# Substitutions in a minibinder against a bacterial N-acetyltransferase

The target was [ribosomal protein bS18]-alanine N-acetyltransferase from a Nocardioidaceae bacterium.

Target sequence: MRLRTARLDDVPALARLERDCFGDQAWSEAVVQAELADVPGIRYVVIAAEGDSLVGYGVLTVASETADIQRVAVAAGCRRRGTGRRLLAELLHEASRRGCSTVLLELAADNVAARALYAAAGLSTVTARQDYYGPGRDAVVMSRSLDGGTAGSE

Starting binder sequence: MIFIRIERKKLKNGDIKIYIIIRDGFFDKKGRPMEKEKIIILIIDKKGNISLESVRQVERPPNQQLV

Co-folded model of the target and the binder:
């Protein structure tokens, strides 16, 4: 499994991954293309690949000292193999490289696996957003300081 | 629901870069959660002149993770 920066010719594969992961809450192909068109602006989009197959991706947005992890998504057949951990580590490293002091993300409050992954990377819950994903579907916001403590950085 | 975050960064040349992030959450006609995100970047130079560096906008389902 390799990590690389996304390119515009990855858009069809990313759109397929989005549909497979998120269903009716997937980012459309046009949205994915718009996110990649802003690279390397304030976005950073990284792909996890196994051979010619896209197995995951992550999206980071940087505004001054704060980075938002907007997506980490892993293909269903590839989960629990460390792909999510590697994508997260890469996004945290890039946020630190760009001079961010804080990283934030949102996720479904009931997504126990993702919450455990982010907690293991040093993020903690700082608030919740009621009904963020629909009625009764809350989000938690998790955050971490990056001062002196990036994954894989020393 | 509207969320606004404003950040600033002093550049090496003394200019100030301002980031304005606006996220406006709503539900579409099918009841699906959506978010309109607008990011505006301004430069303020040492004389106080304000210039627009970029404006970008996207409308999409909100941020989420699946690992």
């Amino acid at each position: 499994m390799r990590l690389r920066t996304a390119r515009l010719d990855d858009v069809p594969a990313l759109a397929r991954l989005e549909r497979d992961c998120f269903g009716d809450q997937a980012w459309s192909e046009a949205v994915v293309q718009a996110e990649l068109a802003d690279v390397p602006g304030i976005r950073y989009v990284v792909i996890a690949a196994e051979g010619d197959s896209l197995v995951g991706y992550g999206v980071l947005t940087v505004a001054s000292e704060t980075a938002d992890i907007q997506r980490v998504a892993v293909a269903a057949g590839c989960r629990r193999r460390g792909t999510g951990r590697r994508l997260l580590a890469e996004l945290l490293h890039e946020a630190s490289r760009r001079g961010c002091s804080t990283v934030l993300l949102e996720l479904a409050a009931d997504n126990v696996a993702a919450r455990a992954l982010y907690a293991a990377a040093g993020l903690s819950t700082v608030t919740a957003r009621q009904d963020y994903y629909g009625p009764g579907r809350d989000a938690v916001v998790m955050s971490r300081s990056l001062d002196g403590g990036t994954a894989g950085s020393e | 629901m509207i969320f606004i975050r404003i950040e600033r960064k002093k550049l090496k040349n003394g200019d100030i870069k301002i980031y304005i992030i606006i996220r406006d959450g709503f539900f579409d006609k099918k009841g699906r959660p959506m978010e309109k995100e607008k990011i505006i970047i301004l430069i303020i130079d040492k004389k106080g002149n304000i210039s627009l560096e970029s404006v970008r906008q996207v409308e999409r389902p909100p941020n989420q993770q699946l690992v």

All structures and binding changes were predicted computationally rather than measured.

## Mutant 1

Changing binder arginine 5 to asparagine and glutamine 64 to tryptophan reduced predicted affinity, so the starting design remained the running best. Asn5 lost the salt bridge to target Asp68. Trp64 reached target Gln25 but gave up backbone pairing with Gln70. Either loss could have contributed.

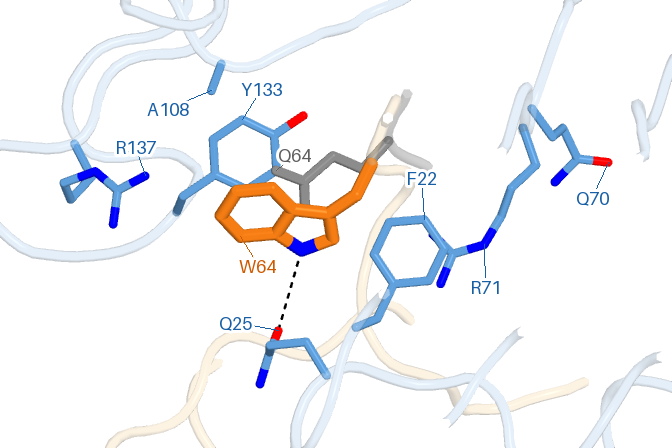
Glutamine 64 to tryptophan near target Phe22, Gln25 and Gln70, with the old side chain gray, the new one orange and target residues blue. Throughout, dashed lines are the polar contacts of just the one model drawn; a bond that most other predictions lack is treated as absent in the text.

## Mutant 2

With binder glutamate 7 changed to tyrosine and valine 67 to glutamine, modelled binding dropped. Tyr7 lacked glutamate's hydrogen bond to target Thr66. Val67 had nestled among target Val72, Val74, Ala114 and Leu117, a nonpolar patch that polar glutamine only grazed.

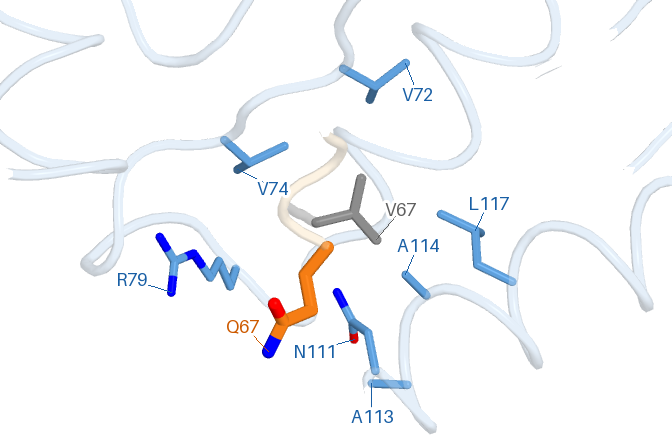
Valine 67 to glutamine beside target Val74, Ala114 and Leu117.

## Mutant 3

The binder carrying arginine 8 to glutamate and leucine 66 to lysine was predicted to bind more strongly than the running best, and replaced it. Glu8 retained a backbone hydrogen bond to target Ser64. In the tail, Lys66 lay against target Cys21, Phe22 and Arg79 as leucine had. New hydrogen bonds elsewhere, from binder Glu7 to the target Thr66 backbone and from the binder Gln64 backbone to target Arg71, may have helped.

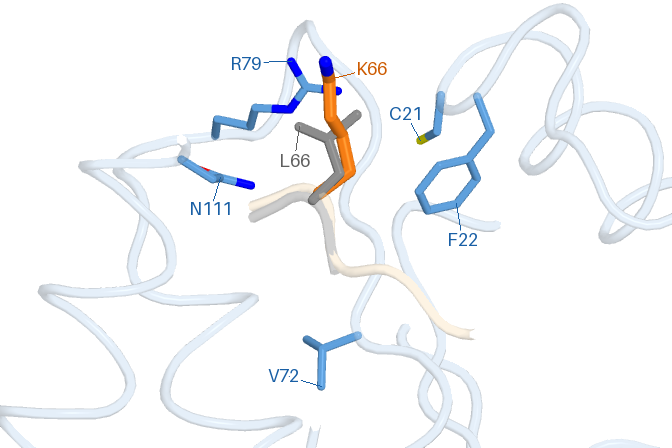
Leucine 66 to lysine beside target Cys21, Phe22 and Arg79.

## Mutant 4

Changing binder proline 33 to glycine and lysine 66 to glutamate made little predicted difference and was not adopted. Glu66 added a salt bridge to target Arg79, while Gly33 traded packing against target Gln25 and Tyr133 for backbone pairing with Tyr133. The gains and losses may have cancelled.

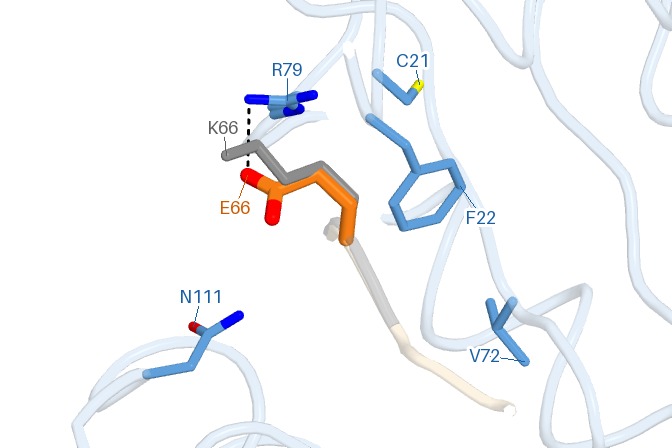
Lysine 66 to glutamate near target Phe22 and Arg79.

## Mutant 5

The binder substitutions isoleucine 21 to valine and arginine 60 to lysine enhanced predicted affinity and were carried forward. Position 21 stayed marginal to the interface. Lys60, on strand 4, still lay against target Trp27 and Val31, gained a hydrogen bond to Gln70 and restored the starting design's salt bridge to target Glu35. These bonds plausibly outweighed repulsion from target Arg43. Binder Arg23 also shifted from target Asp68 to Glu106 and Tyr132.

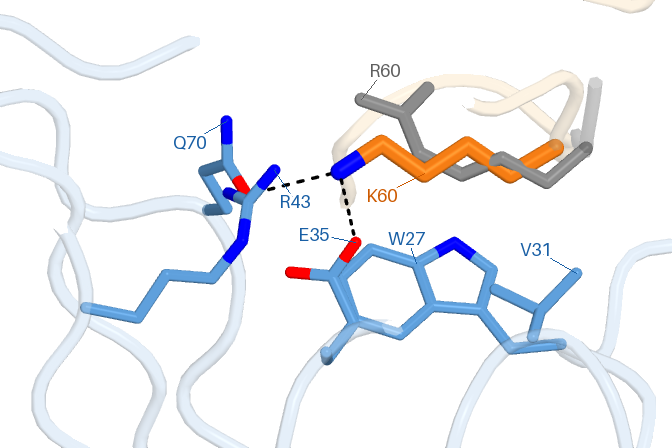
Arginine 60 to lysine among target Trp27, Glu35 and Gln70.

## Mutant 6

When binder arginine 23 was changed to glutamate and glycine 25 to proline, computed binding fell. Arg23, on strand 2, had bonded to target Glu106 and Tyr132. Glutamate paired with target Arg129 instead, but sat near the acidic Asp68 and Glu106, probably at a net electrostatic cost. Pro25 only brushed target Tyr132.

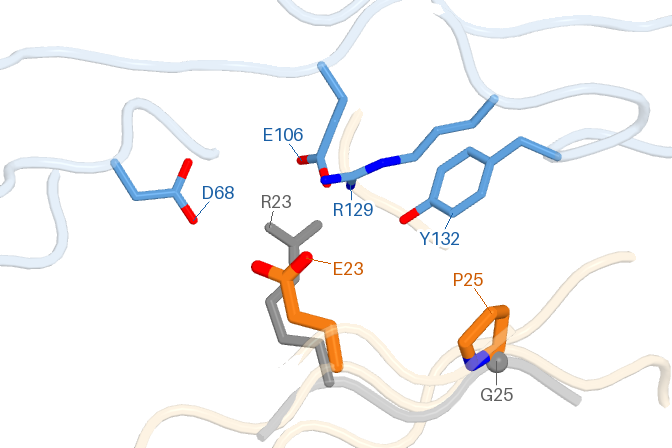
Arginine 23 to glutamate and glycine 25 to proline near target Asp68, Glu106, Arg129 and Tyr132.

## Mutant 7

A binder with arginine 23 changed to lysine and arginine 32 to lysine was expected to bind more weakly than the running best. Lys23 bridged target Asp68 and Glu106 but lost the Tyr132 hydrogen bond, and binder Arg5 lost its own bridge to Asp68. Lys32 exchanged packing against target Asp24 for a hydrogen bond to its backbone. Conserving charge was apparently insufficient.

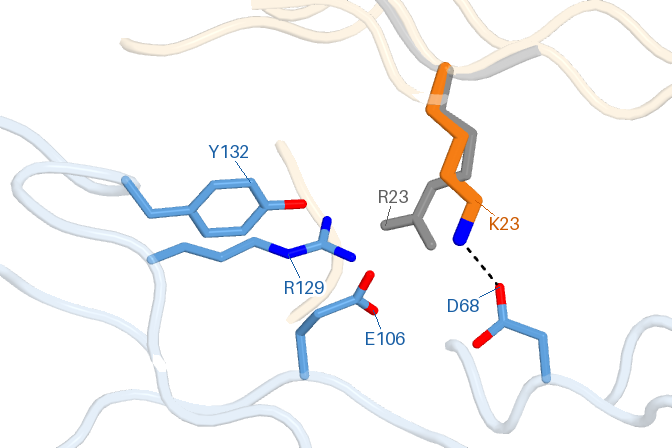
Arginine 23 to lysine beside target Asp68, Glu106 and Tyr132.

## Mutant 8

Changing binder glycine 25 to proline and arginine 56 to histidine gave a predicted improvement and a new running best. Pro25 rested against target Tyr132, where glycine had made no lasting contact. His56 replaced a salt bridge to target Asp38 with a hydrogen bond and stayed against Ile42. Neither substitution was isolated, but proline's presence here pointed to Glu23 as the likelier liability in mutant 6.

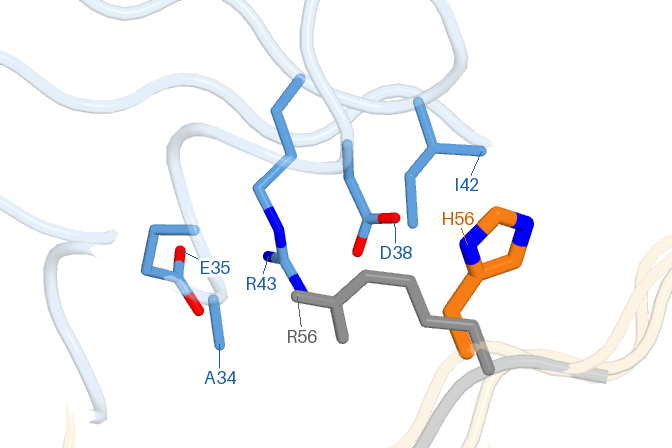
Arginine 56 to histidine near target Asp38 and Ile42.

## Mutant 9

The binder substitutions lysine 60 to histidine and proline 62 to valine lowered predicted affinity. Histidine, usually uncharged, kept the hydrogen bond to target Gln70 but not the salt bridge to target Glu35. Val62 preserved proline's contacts with target Arg71, Tyr132 and Tyr133, although it may have loosened the loop.

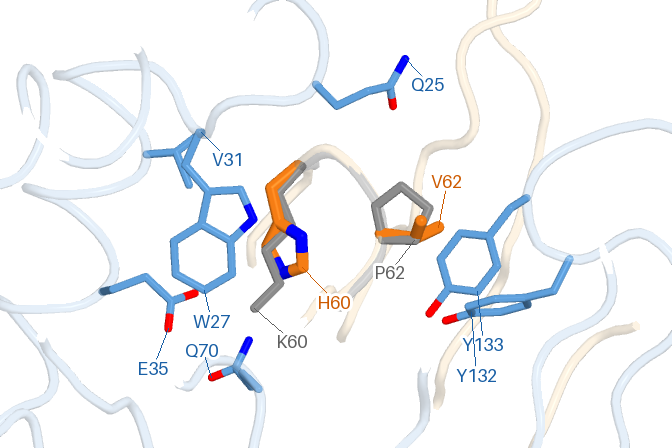
Lysine 60 to histidine and proline 62 to valine near target Glu35, Gln70 and Tyr133.

## Mutant 10

With binder histidine 56 changed to arginine and lysine 60 to phenylalanine, modelled binding dropped sharply. Arg56 regained its salt bridge to target Asp38. Phe60 held only target Val31, losing Trp27, Glu35 and Gln70. Since earlier running bests had carried Arg56, the nonpolar ring in this partly polar site was the likelier cause.

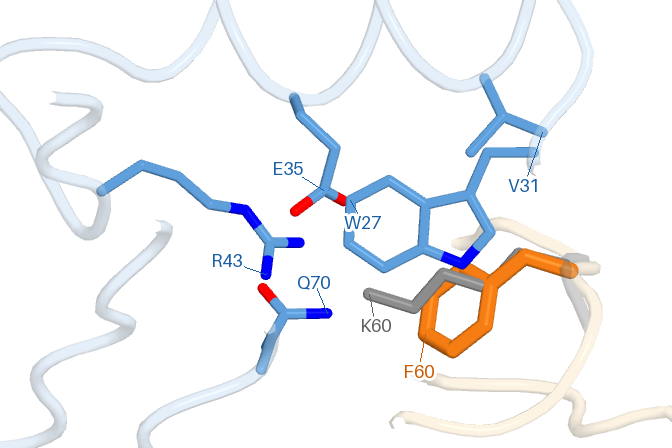
Lysine 60 to phenylalanine among target Trp27, Val31, Glu35 and Gln70.

## Mutant 11

The binder carrying asparagine 63 to threonine and lysine 66 to arginine was predicted to bind about as strongly as the running best, which was retained. Thr63 kept its backbone hydrogen bond to target Tyr133 and added contact with Glu106. Arg66 reproduced lysine's contacts, as might be expected of another long, basic side chain.

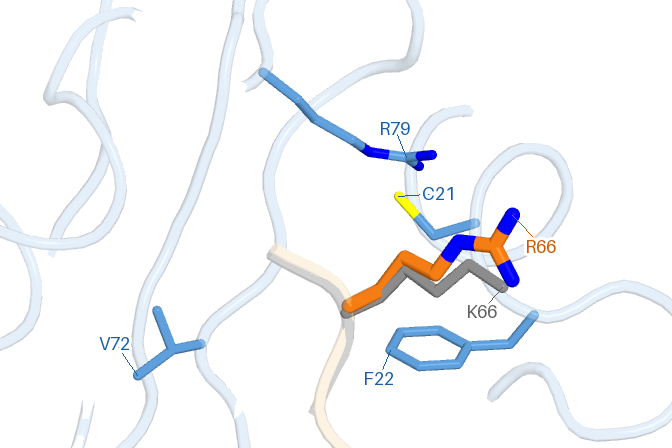
Lysine 66 to arginine beside target Cys21, Phe22 and Arg79.

## Mutant 12

Changing binder glutamate 35 to tyrosine and glutamine 64 to leucine gave a predicted impairment. Tyr35, on strand 3, lost the hydrogen bond to target Tyr132. Leu64 stayed against target Phe22 and Tyr133 but, like tryptophan earlier, lacked backbone pairing with Gln70. That pairing had also disappeared in the neutral mutant 11, so it was probably not the whole explanation.

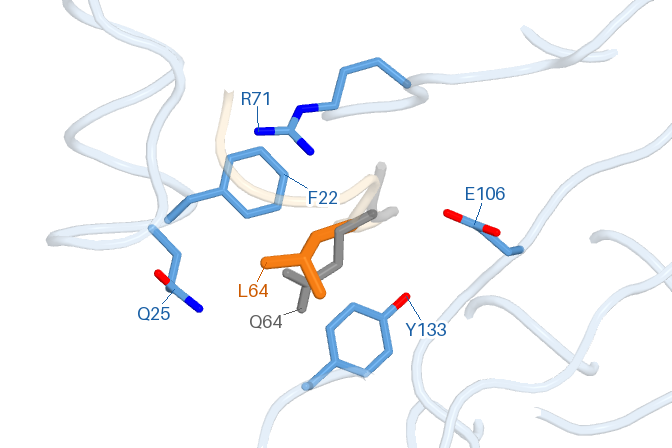
Glutamine 64 to leucine near target Phe22, Gln25 and Tyr133.

## Mutant 13

The binder substitutions phenylalanine 3 to leucine and glutamate 8 to arginine were roughly neutral for predicted affinity and were not kept. On strand 1, Leu3 met target Arg129 more closely, while Arg8 lost the backbone hydrogen bond to target Ser64. Tolerance of this reversion suggested, without proving, that Lys66 had mattered more in mutant 3.

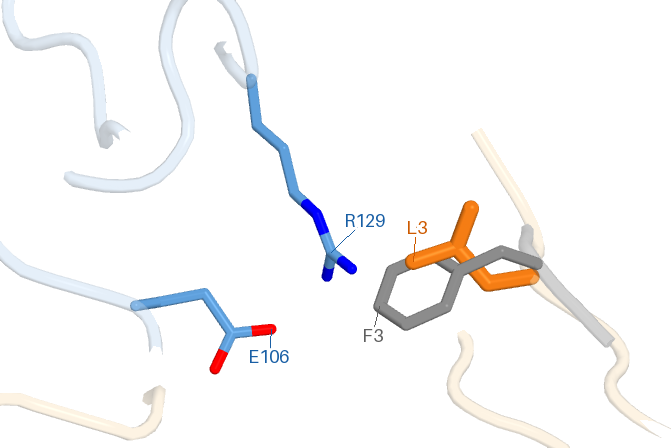
Phenylalanine 3 to leucine near target Glu106 and Arg129.

## Mutant 14

When binder glutamate 37 was changed to tyrosine and lysine 66 to tryptophan, computed binding fell steeply. Tyr37 kept the hydrogen bond to target Gln70 but forfeited the salt bridge to Arg43. Trp66 retained lysine's packing and its backbone pairing with target Val72 and Val74. The lost charge pair was the visible cost, although a penalty for tryptophan's bulk could not be excluded.

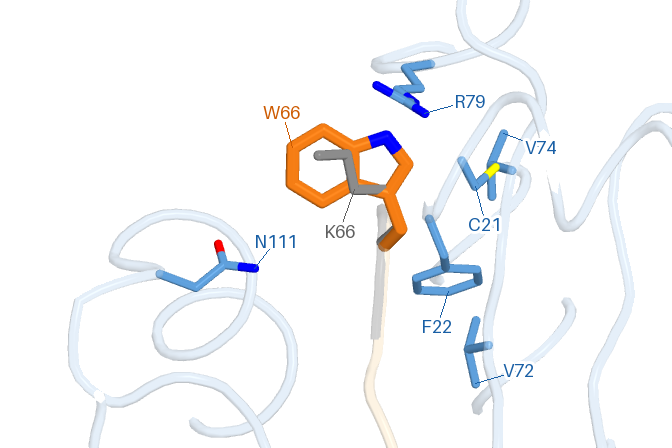
Lysine 66 to tryptophan among target Phe22, Val72, Val74 and Arg79.

## Mutant 15

A binder with proline 62 changed to phenylalanine and asparagine 63 to isoleucine was modelled as binding more weakly than the running best. Phe62 left target Arg71 and Tyr133 and reached Glu106. Ile63 took over the backbone hydrogen bond to Arg71, giving up its own to Tyr133. Binder Arg23 and Glu35 also lost their hydrogen bonds to target Tyr132, suggesting that the disturbance spread beyond the loop.

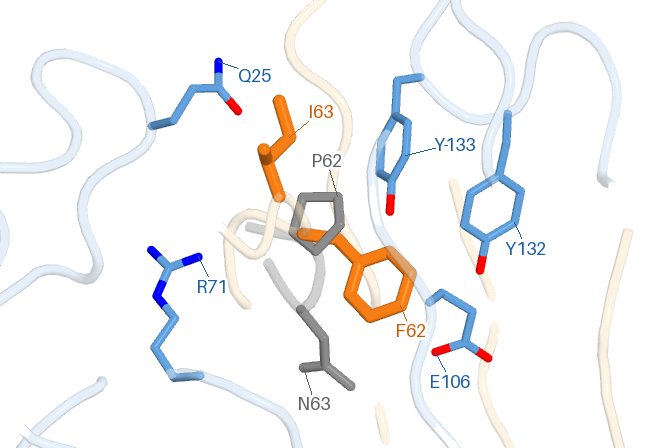
Proline 62 to phenylalanine and asparagine 63 to isoleucine near target Arg71, Tyr132 and Tyr133, with the old binder overlaid on the new pose.

## Mutant 16

The binder substitutions phenylalanine 27 to leucine and glutamate 35 to arginine reduced predicted affinity. Leu27 lost the ring's contact with target Gly134. Arg35 bonded to target Glu106 and Tyr132, but binder Arg23 lost those same partners, so the arginines appeared to compete.

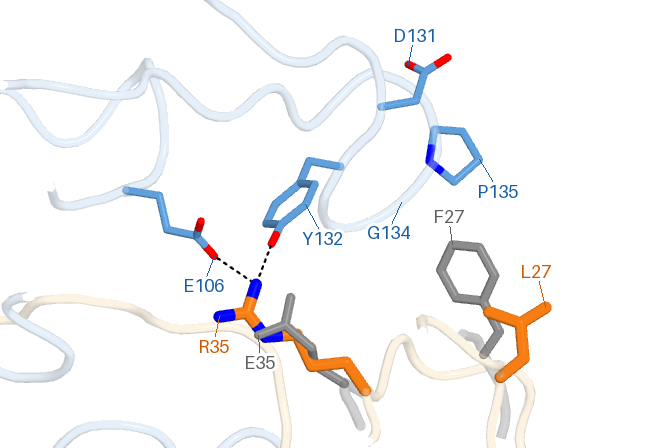
Phenylalanine 27 to leucine and glutamate 35 to arginine near target Glu106, Tyr132 and Gly134.

## Mutant 17

With binder glutamate 7 changed to leucine and arginine 23 to histidine, modelled binding declined. Leu7 paired with the backbone of target Ala63 but lost the hydrogen bonds to Glu65 and Thr66. The shorter His23 made no stable contact, abandoning target Asp68, Glu106 and Tyr132. New contacts along strand 1 apparently did not compensate.

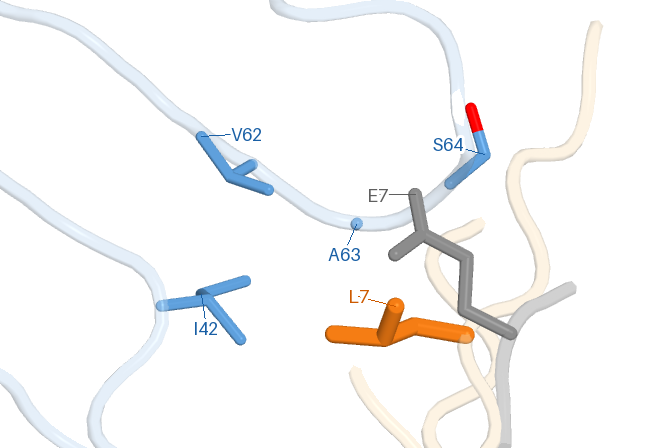
Glutamate 7 to leucine near target Ala63 and Ser64, with the old binder overlaid on the new pose.

## Overall best design

Mutant 8 was the overall best, with predicted binding far stronger than that of the starting design. It had accumulated Glu8, Val21, Pro25, His56, Lys60 and Lys66.

Final binder sequence: MIFIRIEEKKLKNGDIKIYIVIRDPFFDKKGRPMEKEKIIILIIDKKGNISLESVHQVEKPPNQQKV

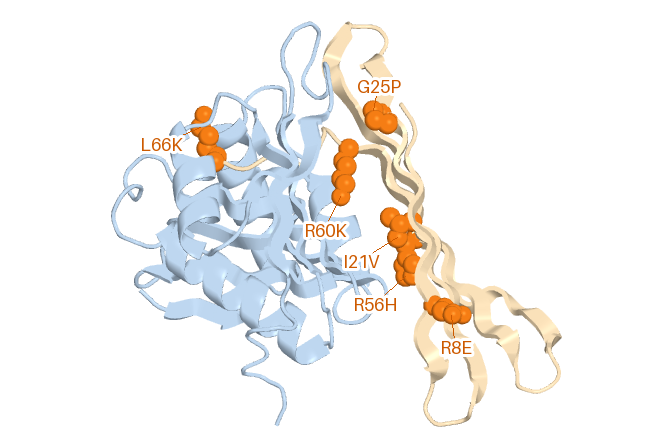
The final complex, with the target pale blue, the binder pale orange and side chains that differ from the start as orange spheres.

## What the predictions favored

Because substitutions came in pairs, preferences at single positions remained inferences. The predictions favored matched charges on the binder's strands: Lys60 toward target Glu35, Glu37 toward target Arg43, Arg5 toward target Asp68, and Arg23 toward target Asp68 and Glu106. They also favored hydrogen-bonding glutamates at binder positions 7 and 35, facing target Thr66 and Tyr132, and the combination of binder Pro25 and His56.

In the binder's tail, the preferred arrangement had rigid Pro62, polar Gln64 and small, nonpolar Val67. Binder Gln65 was extensively hydrogen-bonded but never varied. Position 66 paired with the target through its backbone and accepted flexible side chains of either charge.

The predictions argued against an acid at binder position 23, a competing arginine at 35 and bulky nonpolar replacements at 62 to 64. The largest predicted losses came in mutants that put aromatic rings in place of charged residues, at position 60 or at 37 and 66 together.